# Building a nanobody against a CinA family protein, one replacement at a time

Let me begin with the two partners. The target is a CinA family protein from Ureaplasma, and the chain modelled here may be only one domain of it. The binder is a nanobody, numbered sequentially along the chain rather than by an antibody scheme.

Target sequence: MVKKIKEYFESHKLTLSTCESATCGALASMLAEEAGISSFYKGGIVSYAKETKINLVGVDLKIIEDKGTISAETAKELARKTNQLLNTHVCLSVTGNAGPSGDENKEVGLFYVGVAVNDFCFAKEMQISDKGRLKNRIEMAFDALAYLSKILEK

Starting design: QVQLVESGGGLVQAGGSLRLSCAASGSDNYLRIRGWYRQAPGKQRELVAAITESGITDYADSVKGRFTISRDNAKNTVYLQMNSLKPGDTAVYYCNLFPGGYSPFIHYWGQGTQVTVSS

Backbone model:
Amino acid sequence: MVKKIKEYFESHKLTLSTCESATCGALASMLAEEAGISSFYKGGIVSYAKETKINLVGVDLKIIEDKGTISAETAKELARKTNQLLNTHVCLSVTGNAGPSGDENKEVGLFYVGVAVNDFCFAKEMQISDKGRLKNRIEMAFDALAYLSKILEK
Amino acid sequence: QVQLVESGGGLVQAGGSLRLSCAASGSDNYLRIRGWYRQAPGKQRELVAAITESGITDYADSVKGRFTISRDNAKNTVYLQMNSLKPGDTAVYYCNLFPGGYSPFIHYWGQGTQVTVSS
């Protein structure tokens, strides 16, 4: 999967960034398993705390007040703002609840994937079964990459 | 090089409907995410709706349930069906696509089509 993503970005001369919350680096690590990702991957932000989402990434406080940190709207803003900060064509974001307990009255395994493509934004609500915090983060990262592939596929 | 032509705007009473079209022409564009933006006087341009080549859609909250983006691959055309129009929908509507050029900072915009919703 990562190999196909790499081929897509290289052939179209596109760049990728990431913005992670619950996956906390697992997404970037999964990308890094493929050799030569520096050809397209510019880096990412781990926006774990609410304050990091607001102060570093620049998510509008009203969005977080109205929708919370685990929402489609926040996922889109994380992707859009990170695209601008890192000057990339595409940004993939994840925000959600990896466990062990719920956050913002959200079920463990609930997450949102955001994809910003230039000025276009997409988000998808996803749910995985709780397999423990470590495995949940890995599965969320995998599902985020799969969604990115679907957004870009012909 | 891609050329974009928006059409279908006009004057309509509140509660009415309009269908916007965006025809694209030029060399083959295999990776066209298409969308509609709007800009009202004195406001920033906002994304209204987007659709991927495979048909995945996303909408601004202000238009969900009222607007529908669709595409006709044979005509290389994207549509915006606008129902239950409100005076707040008054704006110039623009289409765009990804990739919007050879640089992430360059966008190709058409002339736009004016939509005016009277009360």
């Amino acid at each position: 999967m990562v190999k196909k993503i790499k081929e897509y970005f290289e052939s179209h001369k596109l760049t990728l960034s990431t913005c992670e919350s619950a996956t906390c680096g697992a997404l970037a690590s999964m990308l890094a398993e493929e050799a030569g990702i520096s050809s397209f991957y510019k880096g990412g932000i781990v926006s774990y705390a609410k304050e990091t989402k607001i102060n570093l990434v620049g998510v509008d406080l009203k969005i977080i007040e109205d929708k919370g940190t685990i929402s489609a709207e926040t996922a889109k803003e994380l992707a859009r703002k990170t695209n601008q900060l890192l000057n990339t064509h595409v940004c993939l974001s994840v925000t959600g609840n990896a466990g062990p307990s719920g956050d913002e009255n959200k079920e463990v395994g609930l997450f949102y994937v955001g994809v910003a493509v230039n000025d276009f934004c997409f988000a998808k609500e996803m749910q995985i079964s709780d397999k423990g915090r470590l495995k949940n983060r890995i599965e969320m990262a995998f599902d985020a990459l799969a969604y990115l592939s679907k957004i870009l596929e012909k | 090089q891609v050329q974009l032509v928006e059409s279908g705007g006009g004057l309509v009473q509140a509660g009415g409907s309009l269908r916007l079209s965006c025809a694209a022409s030029g060399s083959d564009n295999y990776l066209r995410i298409r969308g509609w933006y709007r800009q009202a006087p004195g406001k920033q341009r906002e994304l209204v709706a987007a659709i991927t080549e495979s048909g995945i859609t996303d909408y601004a909250d202000s238009v969900k349930g009222r607007f529908t983006i669709s595409r006709d691959n044979a005509k290389n055309t994207v549509y915006l069906q606008m129902n239950s129009l409100k005076p707040g929908d008054t704006a110039v509507y623009y289409c765009n696509l990804f990739p919007g050029g050879y640089s992430p900072f360059i966008h190709y915009w058409g002339q736009g089509t004016q939509v005016t919703v009277s009360s």

Everything that follows, structures and outcomes alike, was calculated; none of it was measured at the bench. Whether any of these designs really binds is unknown.

In the starting model, the binder sat over a greasy strand of the target. Its Ile33, Ala50 and Phe98 all packed against the target's Phe120, with Ile33 and Ala50 also reaching Phe122. To one side, the binder's Ile56 lay on the target's helical Lys150 and Ile151. Asp58 formed a salt bridge with the target's Lys76, and CDR3 reached towards the loop at His89.

Each design changed the current parent sequence. Replacements were carried forward only when predicted binding improved; otherwise the next design returned to the same parent.

## Ala50Leu

The binding call for Ala50Leu against the target was a large predicted loss. In the parent sequence, Ala50, in CDR2, packed on the target's Phe120 and Phe122. With leucine there, the model gave no reliable placement, so the new contacts cannot be read. A likely reason is size: the small alanine already touched both rings, leaving little room for a bulkier side chain.

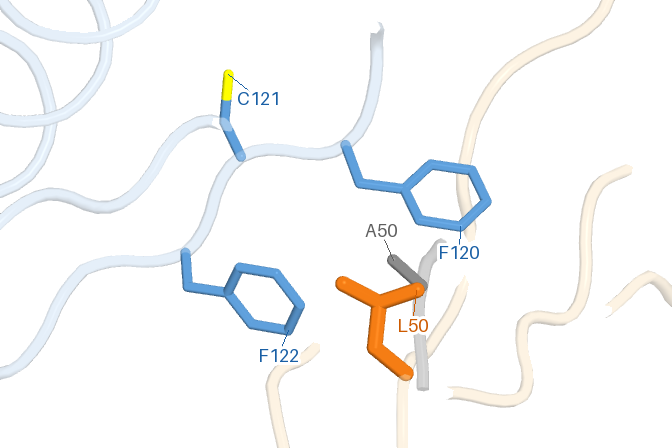
Close-up of Ala50Leu with the target's Phe120, Cys121 and Phe122; the old side chain is gray, the new one orange and the target's residues blue. Throughout, dashed lines are the polar contacts of just the one model drawn; the description keeps to bonds found in a majority of the models.

## Asp58Asn

The Asp58Asn variant showed reduced predicted binding to the target, a plain drop. Asp58, also in CDR2, had made a salt bridge with the target's Lys76 and packed on Phe122. Asn58 kept a hydrogen bond to Lys76 and added one to the backbone of the target's Cys121. The probable cost was charge: asparagine is neutral and cannot pair ionically with lysine.

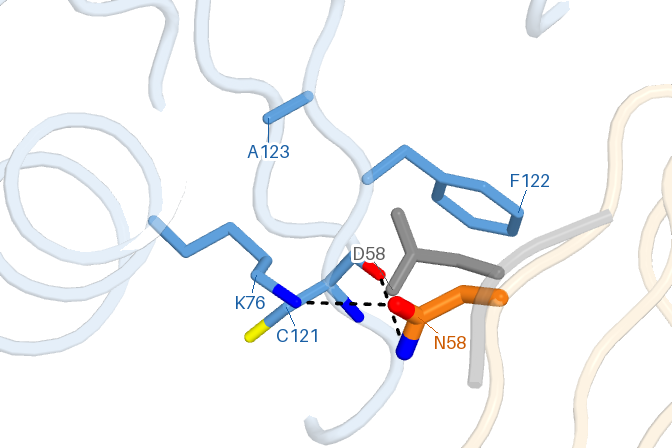
Close-up of Asp58Asn with the target's Lys76, Cys121, Phe122 and Ala123.

## Thr57Ala, Gly100Leu and Phe105Lys

A binder taking on Thr57Ala, Gly100Leu and Phe105Lys together was predicted to engage the target better, by a plain margin. All three entered the parent sequence. In CDR3, Gly100 had made no lasting contact, whereas Leu100 packed on the target's His12. Phe105 had packed on the target's Asn87; Lys105 only grazed it. Position 57 brushed Phe122 before and after. Leucine's added nonpolar surface may have helped, but the three changes were never separated.

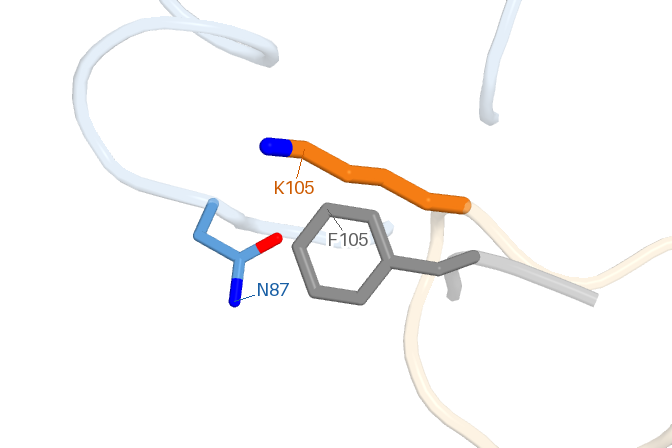
Close-up of Phe105Lys with the target's Asn87.

## Pro104His

Relative to the parent sequence, Pro104His probably bound about the same, so the prediction gave no reason to keep it. Pro104, in CDR3, had packed on the target's Asn87, Thr88 and His89. His104 made only light contact with Asn87 and His89. Meanwhile, the binder's Phe98 picked up packing on the target's Leu14 and Val117, which may have offset the loss.

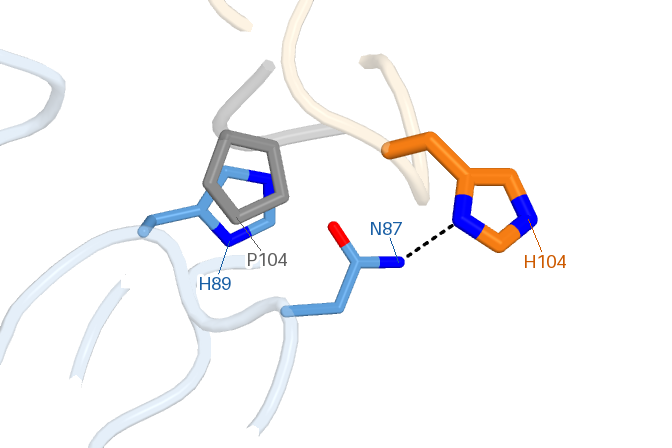
Close-up of Pro104His with the target's Asn87 and His89, the old binder laid onto the new pose.

## Asp58Tyr, Leu100Pro and Ser103Thr

With Asp58Tyr, Leu100Pro and Ser103Thr adopted, the target was predicted to be held much more weakly. The parent's Asp58 bridged to the target's Lys76 and hydrogen-bonded to the backbone of Ala123, while Leu100 packed on His12. The new design had no dependable pose, so its contacts cannot be compared. Tyrosine's lack of negative charge may have contributed, though the shares of the three changes remain unknown.

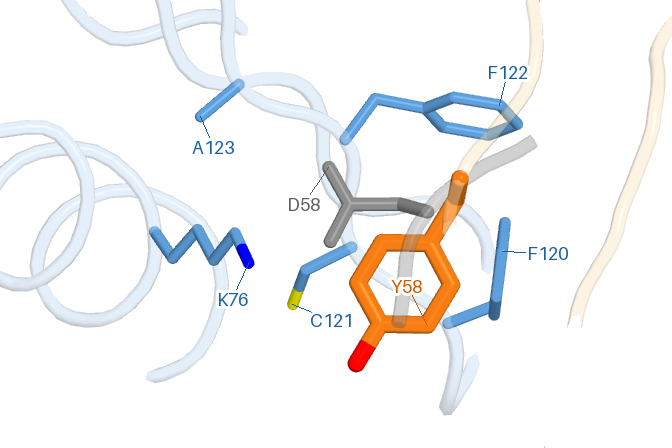
Close-up of Asp58Tyr with the target's Lys76, Phe120, Cys121, Phe122 and Ala123.

## Asp58Thr, Gly101Val and Ser103Arg

The binding call for Asp58Thr, Gly101Val and Ser103Arg was another large predicted loss. Thr58 still hydrogen-bonded to the target's Lys76 and to the backbone of Cys121, but the salt bridge was gone. In CDR3, Val101 and Arg103 lost the light touches made by Gly101 and Ser103. Leu100 also came off the target's His12. Loss of charge at position 58 is a plausible part of the story, not a proven whole.

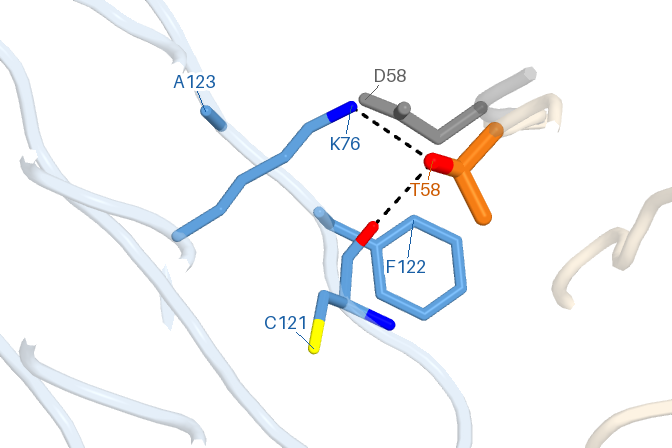
Close-up of Asp58Thr with the target's Lys76, Cys121, Phe122 and Ala123.

## Ile56Val

The Ile56Val variant showed improved predicted binding to the target, a plain gain, and valine joined the parent sequence. Ile56 had packed on the target's Lys150 and Ile151. Val56 kept both and added Phe122 and Tyr147. The whole pose shifted too: the binder's Asn29 and Leu31 gained backbone hydrogen bonds to the target's His12 and Tyr8, while Leu100 lost its packing on His12. The slightly smaller valine perhaps allowed a closer fit while staying nonpolar.

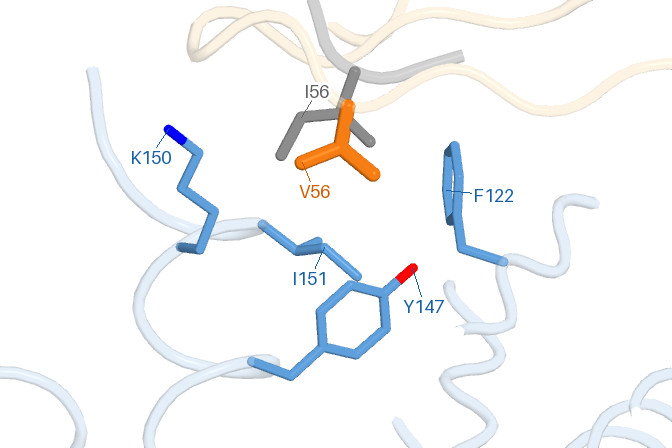
Close-up of Ile56Val with the target's Phe122, Tyr147, Lys150 and Ile151.

## Thr52Val, Pro99Leu and Pro104Arg

If the binder took on Thr52Val, Pro99Leu and Pro104Arg, its engagement with the target would likely be enhanced, again by a plain predicted margin. All three were carried forward. Val52, in CDR2, packed on the target's Phe122 and Ile151, just as Thr52 had. Positions 99 and 104 made no lasting contact before or after. Valine is less polar than threonine, which may suit those nonpolar neighbours, but the contacts do not settle which change mattered.

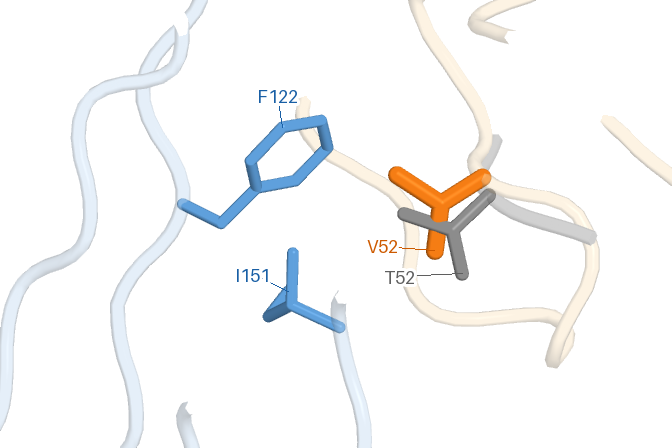
Close-up of Thr52Val with the target's Phe122 and Ile151.

## Asp58Glu, Gly101Asn and Ser103Lys

Relative to the parent sequence, Asp58Glu, Gly101Asn and Ser103Lys probably bound worse, a plain predicted loss. Glu58 preserved the salt bridge with the target's Lys76 but gave up packing on Cys121. Elsewhere, the backbone hydrogen bonds from the binder's Asn29 and Tyr102 to the target's His12 disappeared. Glutamate has the same charge as aspartate but is longer, so the fit may have suffered; the CDR3 changes could equally be involved.

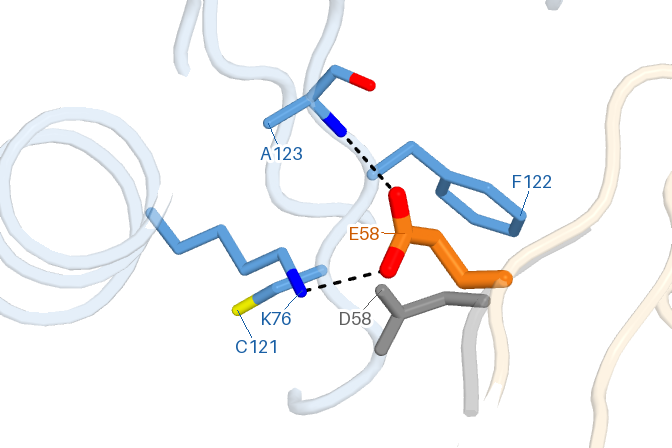
Close-up of Asp58Glu with the target's Lys76, Cys121, Phe122 and Ala123.

## Ser54Gly, Gly101Ala and Tyr102Asp

With Ser54Gly, Gly101Ala and Tyr102Asp in place, the target was predicted to be held more weakly, by a plain margin. Ser54, in CDR2, had used its side chain to hydrogen-bond to the backbone of the target's Lys150. Gly54 has no such side chain, and paired through its backbone with Glu153 instead. Asp102 kept the backbone pairing with the target's His12 but lost tyrosine's packing there. Those missing side-chain contacts may explain the drop, jointly or singly.

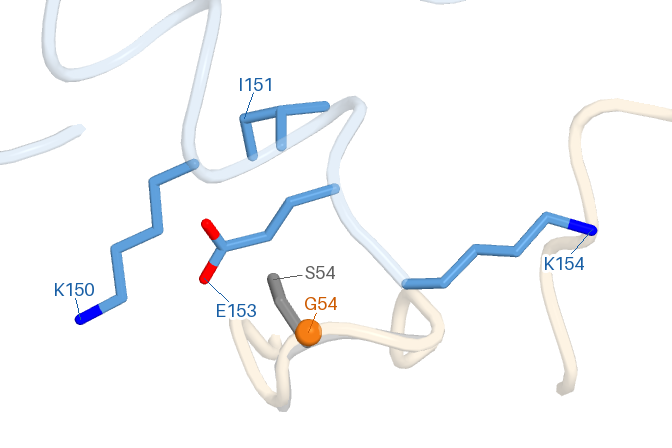
Close-up of Ser54Gly with the target's Lys150, Ile151, Glu153 and Lys154.

## Glu53Asp

The binding call for Glu53Asp against the target was essentially no change, by prediction. Glu53, in CDR2, packed on the target's Lys154. Asp53 did the same and also formed a salt bridge with it. That extra pairing brought no predicted benefit, perhaps because both side chains are acidic and already suit a lysine. The parent sequence kept glutamate.

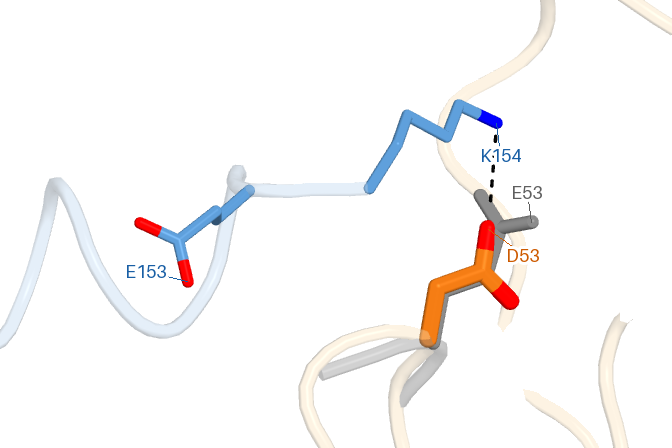
Close-up of Glu53Asp with the target's Glu153 and Lys154.

## Ala50Asp, Ser54Phe and Val56Leu

The variant with Ala50Asp, Ser54Phe and Val56Leu showed much reduced predicted binding to the target. In the parent sequence, these CDR2 positions touched Phe120 and Phe122, Lys150 and Glu153, and Phe122, Tyr147 and Ile151, respectively. No trustworthy pose emerged for the new side chains. A charged aspartate facing two phenylalanines is one reasonable suspect, but the other two changes cannot be cleared.

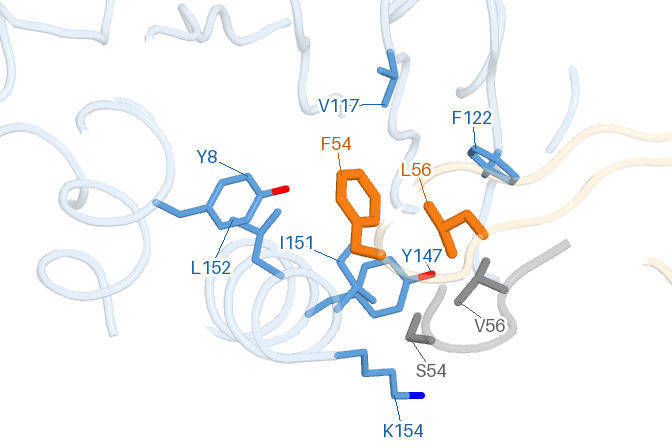
Close-up of Val56Leu and Ser54Phe with the target's Tyr8, Val117, Phe122, Tyr147, Ile151, Leu152 and Lys154.

## Ile33Phe, Ala50Pro and Tyr102Pro

A binder carrying Ile33Phe, Ala50Pro and Tyr102Pro would likely have its engagement with the target badly impaired, according to the prediction. Phe33, in CDR1, and Pro50 kept the listed contacts of the residues they replaced. The clearer change was in CDR3: Pro102 lost the backbone pairing with the target's His12 and packed on Lys13 instead. Proline's limited backbone hydrogen bonding may be partly responsible.

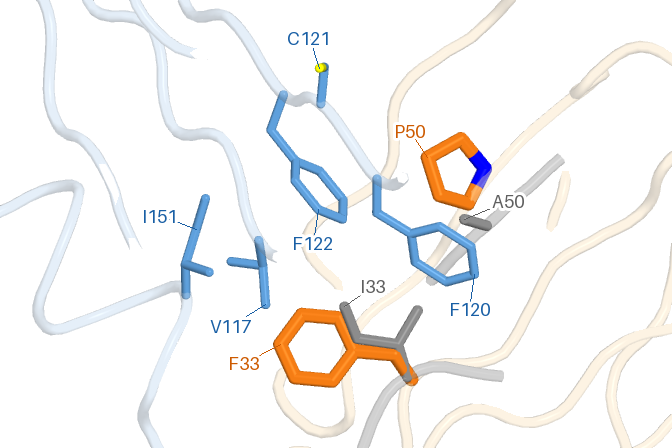
Close-up of Ile33Phe and Ala50Pro with the target's Val117, Phe120, Cys121, Phe122 and Ile151.

## Phe98Arg

Relative to the parent sequence, Phe98Arg probably bound far worse. Phe98, in CDR3, had packed on the target's Asn118 and Phe120. Arg98 still touched Phe120 and gained a salt bridge with the target's Asp119. Yet the binder's Tyr102 lost its backbone pairing with His12. Placing a charged side chain where an aromatic one had sat probably cost more than the new ion pair returned.

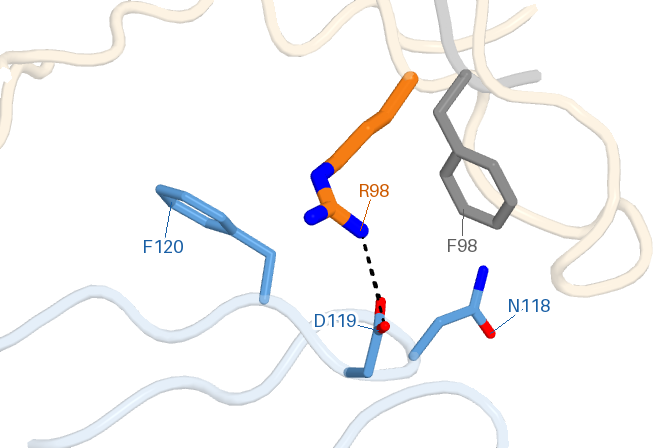
Close-up of Phe98Arg with the target's Asn118, Asp119 and Phe120.

## Phe98Leu, Leu100Phe and Tyr102Trp

With Phe98Leu, Leu100Phe and Tyr102Trp adopted, the target was predicted to be held much more weakly. Leu98 kept Phe120 but lost Asn118. Phe100 gained packing on the target's Val117 and Asn118, and Trp102 kept its backbone pairing with His12 while its packing moved to Lys13. More contact at position 100 did not rescue the design. Losing the aromatic ring at position 98 may have hurt, though the group hides each contribution.

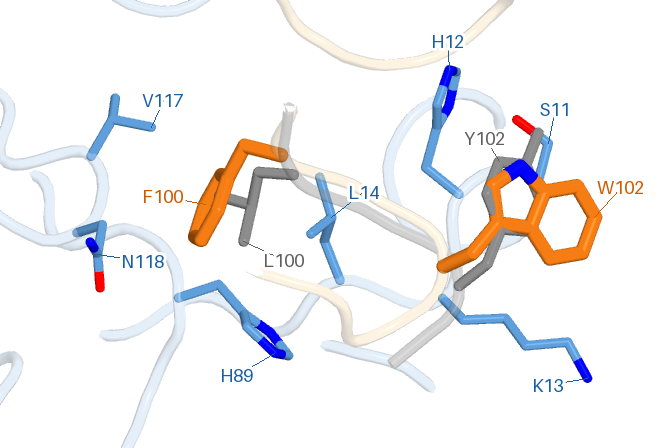
Close-up of Leu100Phe and Tyr102Trp with the target's Ser11, His12, Lys13, Leu14, His89, Val117 and Asn118.

## Ser54Trp, Tyr102Trp and Lys105Gln

The binding call for Ser54Trp, Tyr102Trp and Lys105Gln was a large predicted loss. Trp54 touched six target residues, including Tyr8, Phe122 and Ile151, but Ser54's hydrogen bond to the backbone of Lys150 was gone. Trp102 moved its backbone pairing from His12 to Lys13, while Gln105 kept the hydrogen bond to Asn118. Nearby, Ile33 lost Phe122 and Val52 lost Ile151. Tryptophan's bulk may have displaced these neighbours.

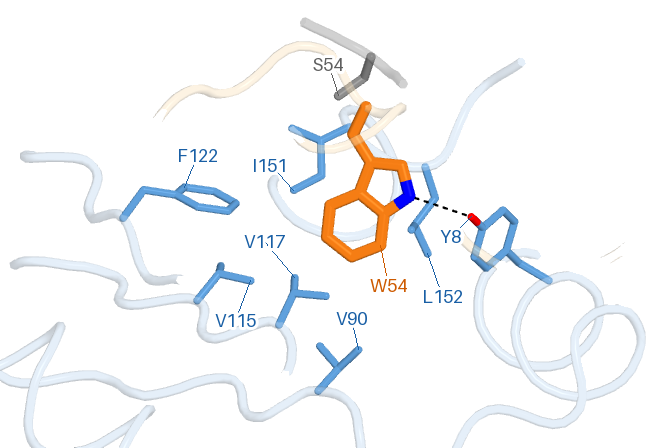
Close-up of Ser54Trp with the target's Tyr8, Val90, Val115, Val117, Phe122, Ile151 and Leu152, the old binder laid onto the new pose.

## Ser54Glu, Val56Phe and Asp58Gln

The variant with Ser54Glu, Val56Phe and Asp58Gln showed reduced predicted binding to the target, a plain drop. Phe56 spread over more of the target, adding Val113, Val115 and Lys124. Glu54, however, made no lasting contact, and Gln58 lost the salt bridge with Lys76. Glutamine's neutrality offers one likely reason, with the other changes still in play.

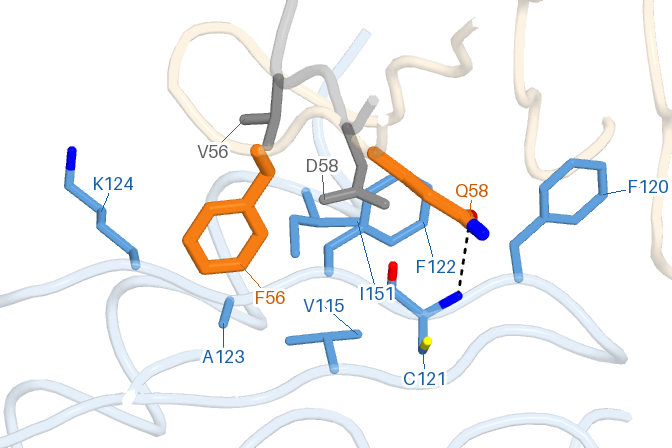
Close-up of Val56Phe and Asp58Gln with the target's Val115, Phe120, Cys121, Phe122, Ala123, Lys124 and Ile151.

## The sequence that remained

The overall best was therefore the parent sequence established by Thr52Val, Pro99Leu and Pro104Arg, which also carried Ile56Val, Thr57Ala, Gly100Leu and Phe105Lys. It was predicted to bind far better than the starting design.

Final design: QVQLVESGGGLVQAGGSLRLSCAASGSDNYLRIRGWYRQAPGKQRELVAAIVESGVADYADSVKGRFTISRDNAKNTVYLQMNSLKPGDTAVYYCNLFLLGYSRKIHYWGQGTQVTVSS

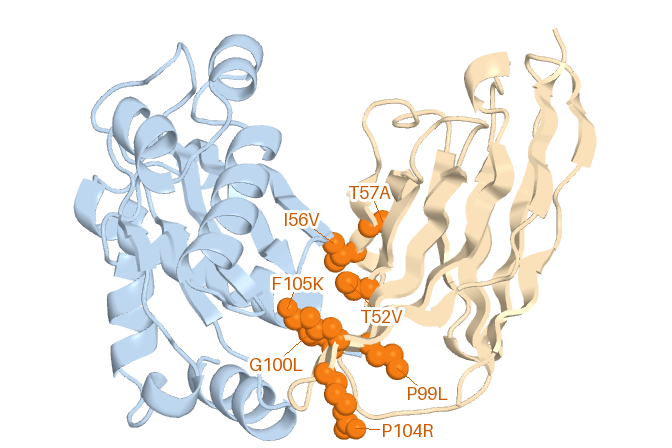
The whole final complex, with the target pale blue, the binder pale orange and the side chains that differ from the start shown as orange spheres.

## What this target wants from a binder

The predictions favor a small, nonpolar residue at position 50, against the target's Phe120 and Phe122. Leucine alone was costly there, and aspartate and proline appeared only in losing groups. They also favor an aromatic residue at position 98: arginine failed alone, while leucine's setback came in company.

Position 58 favors aspartate, facing the target's Lys76. Asparagine alone weakened predicted binding, and no grouped alternative helped. Even glutamate, with its charge intact, sat in a losing group, so charge may not be the only requirement.

Along the Phe122 and Ile151 patch, compact nonpolar side chains look suitable. Valine at 56 has direct support; valine at 52 arrived with other changes. Serine at 54 and tyrosine at 102 look worth keeping, though their alternatives were tested only in groups. Leucine at 100 likewise has only grouped support. At 53, either acid seems to serve beside Lys154, and position 104 appears tolerant.

What to avoid, on these predictions, is bulk at position 50, charge in place of Phe98, and loss of the acid at 58. Nor should contacts simply be counted: several designs touched more of the target and were still predicted to bind it less well.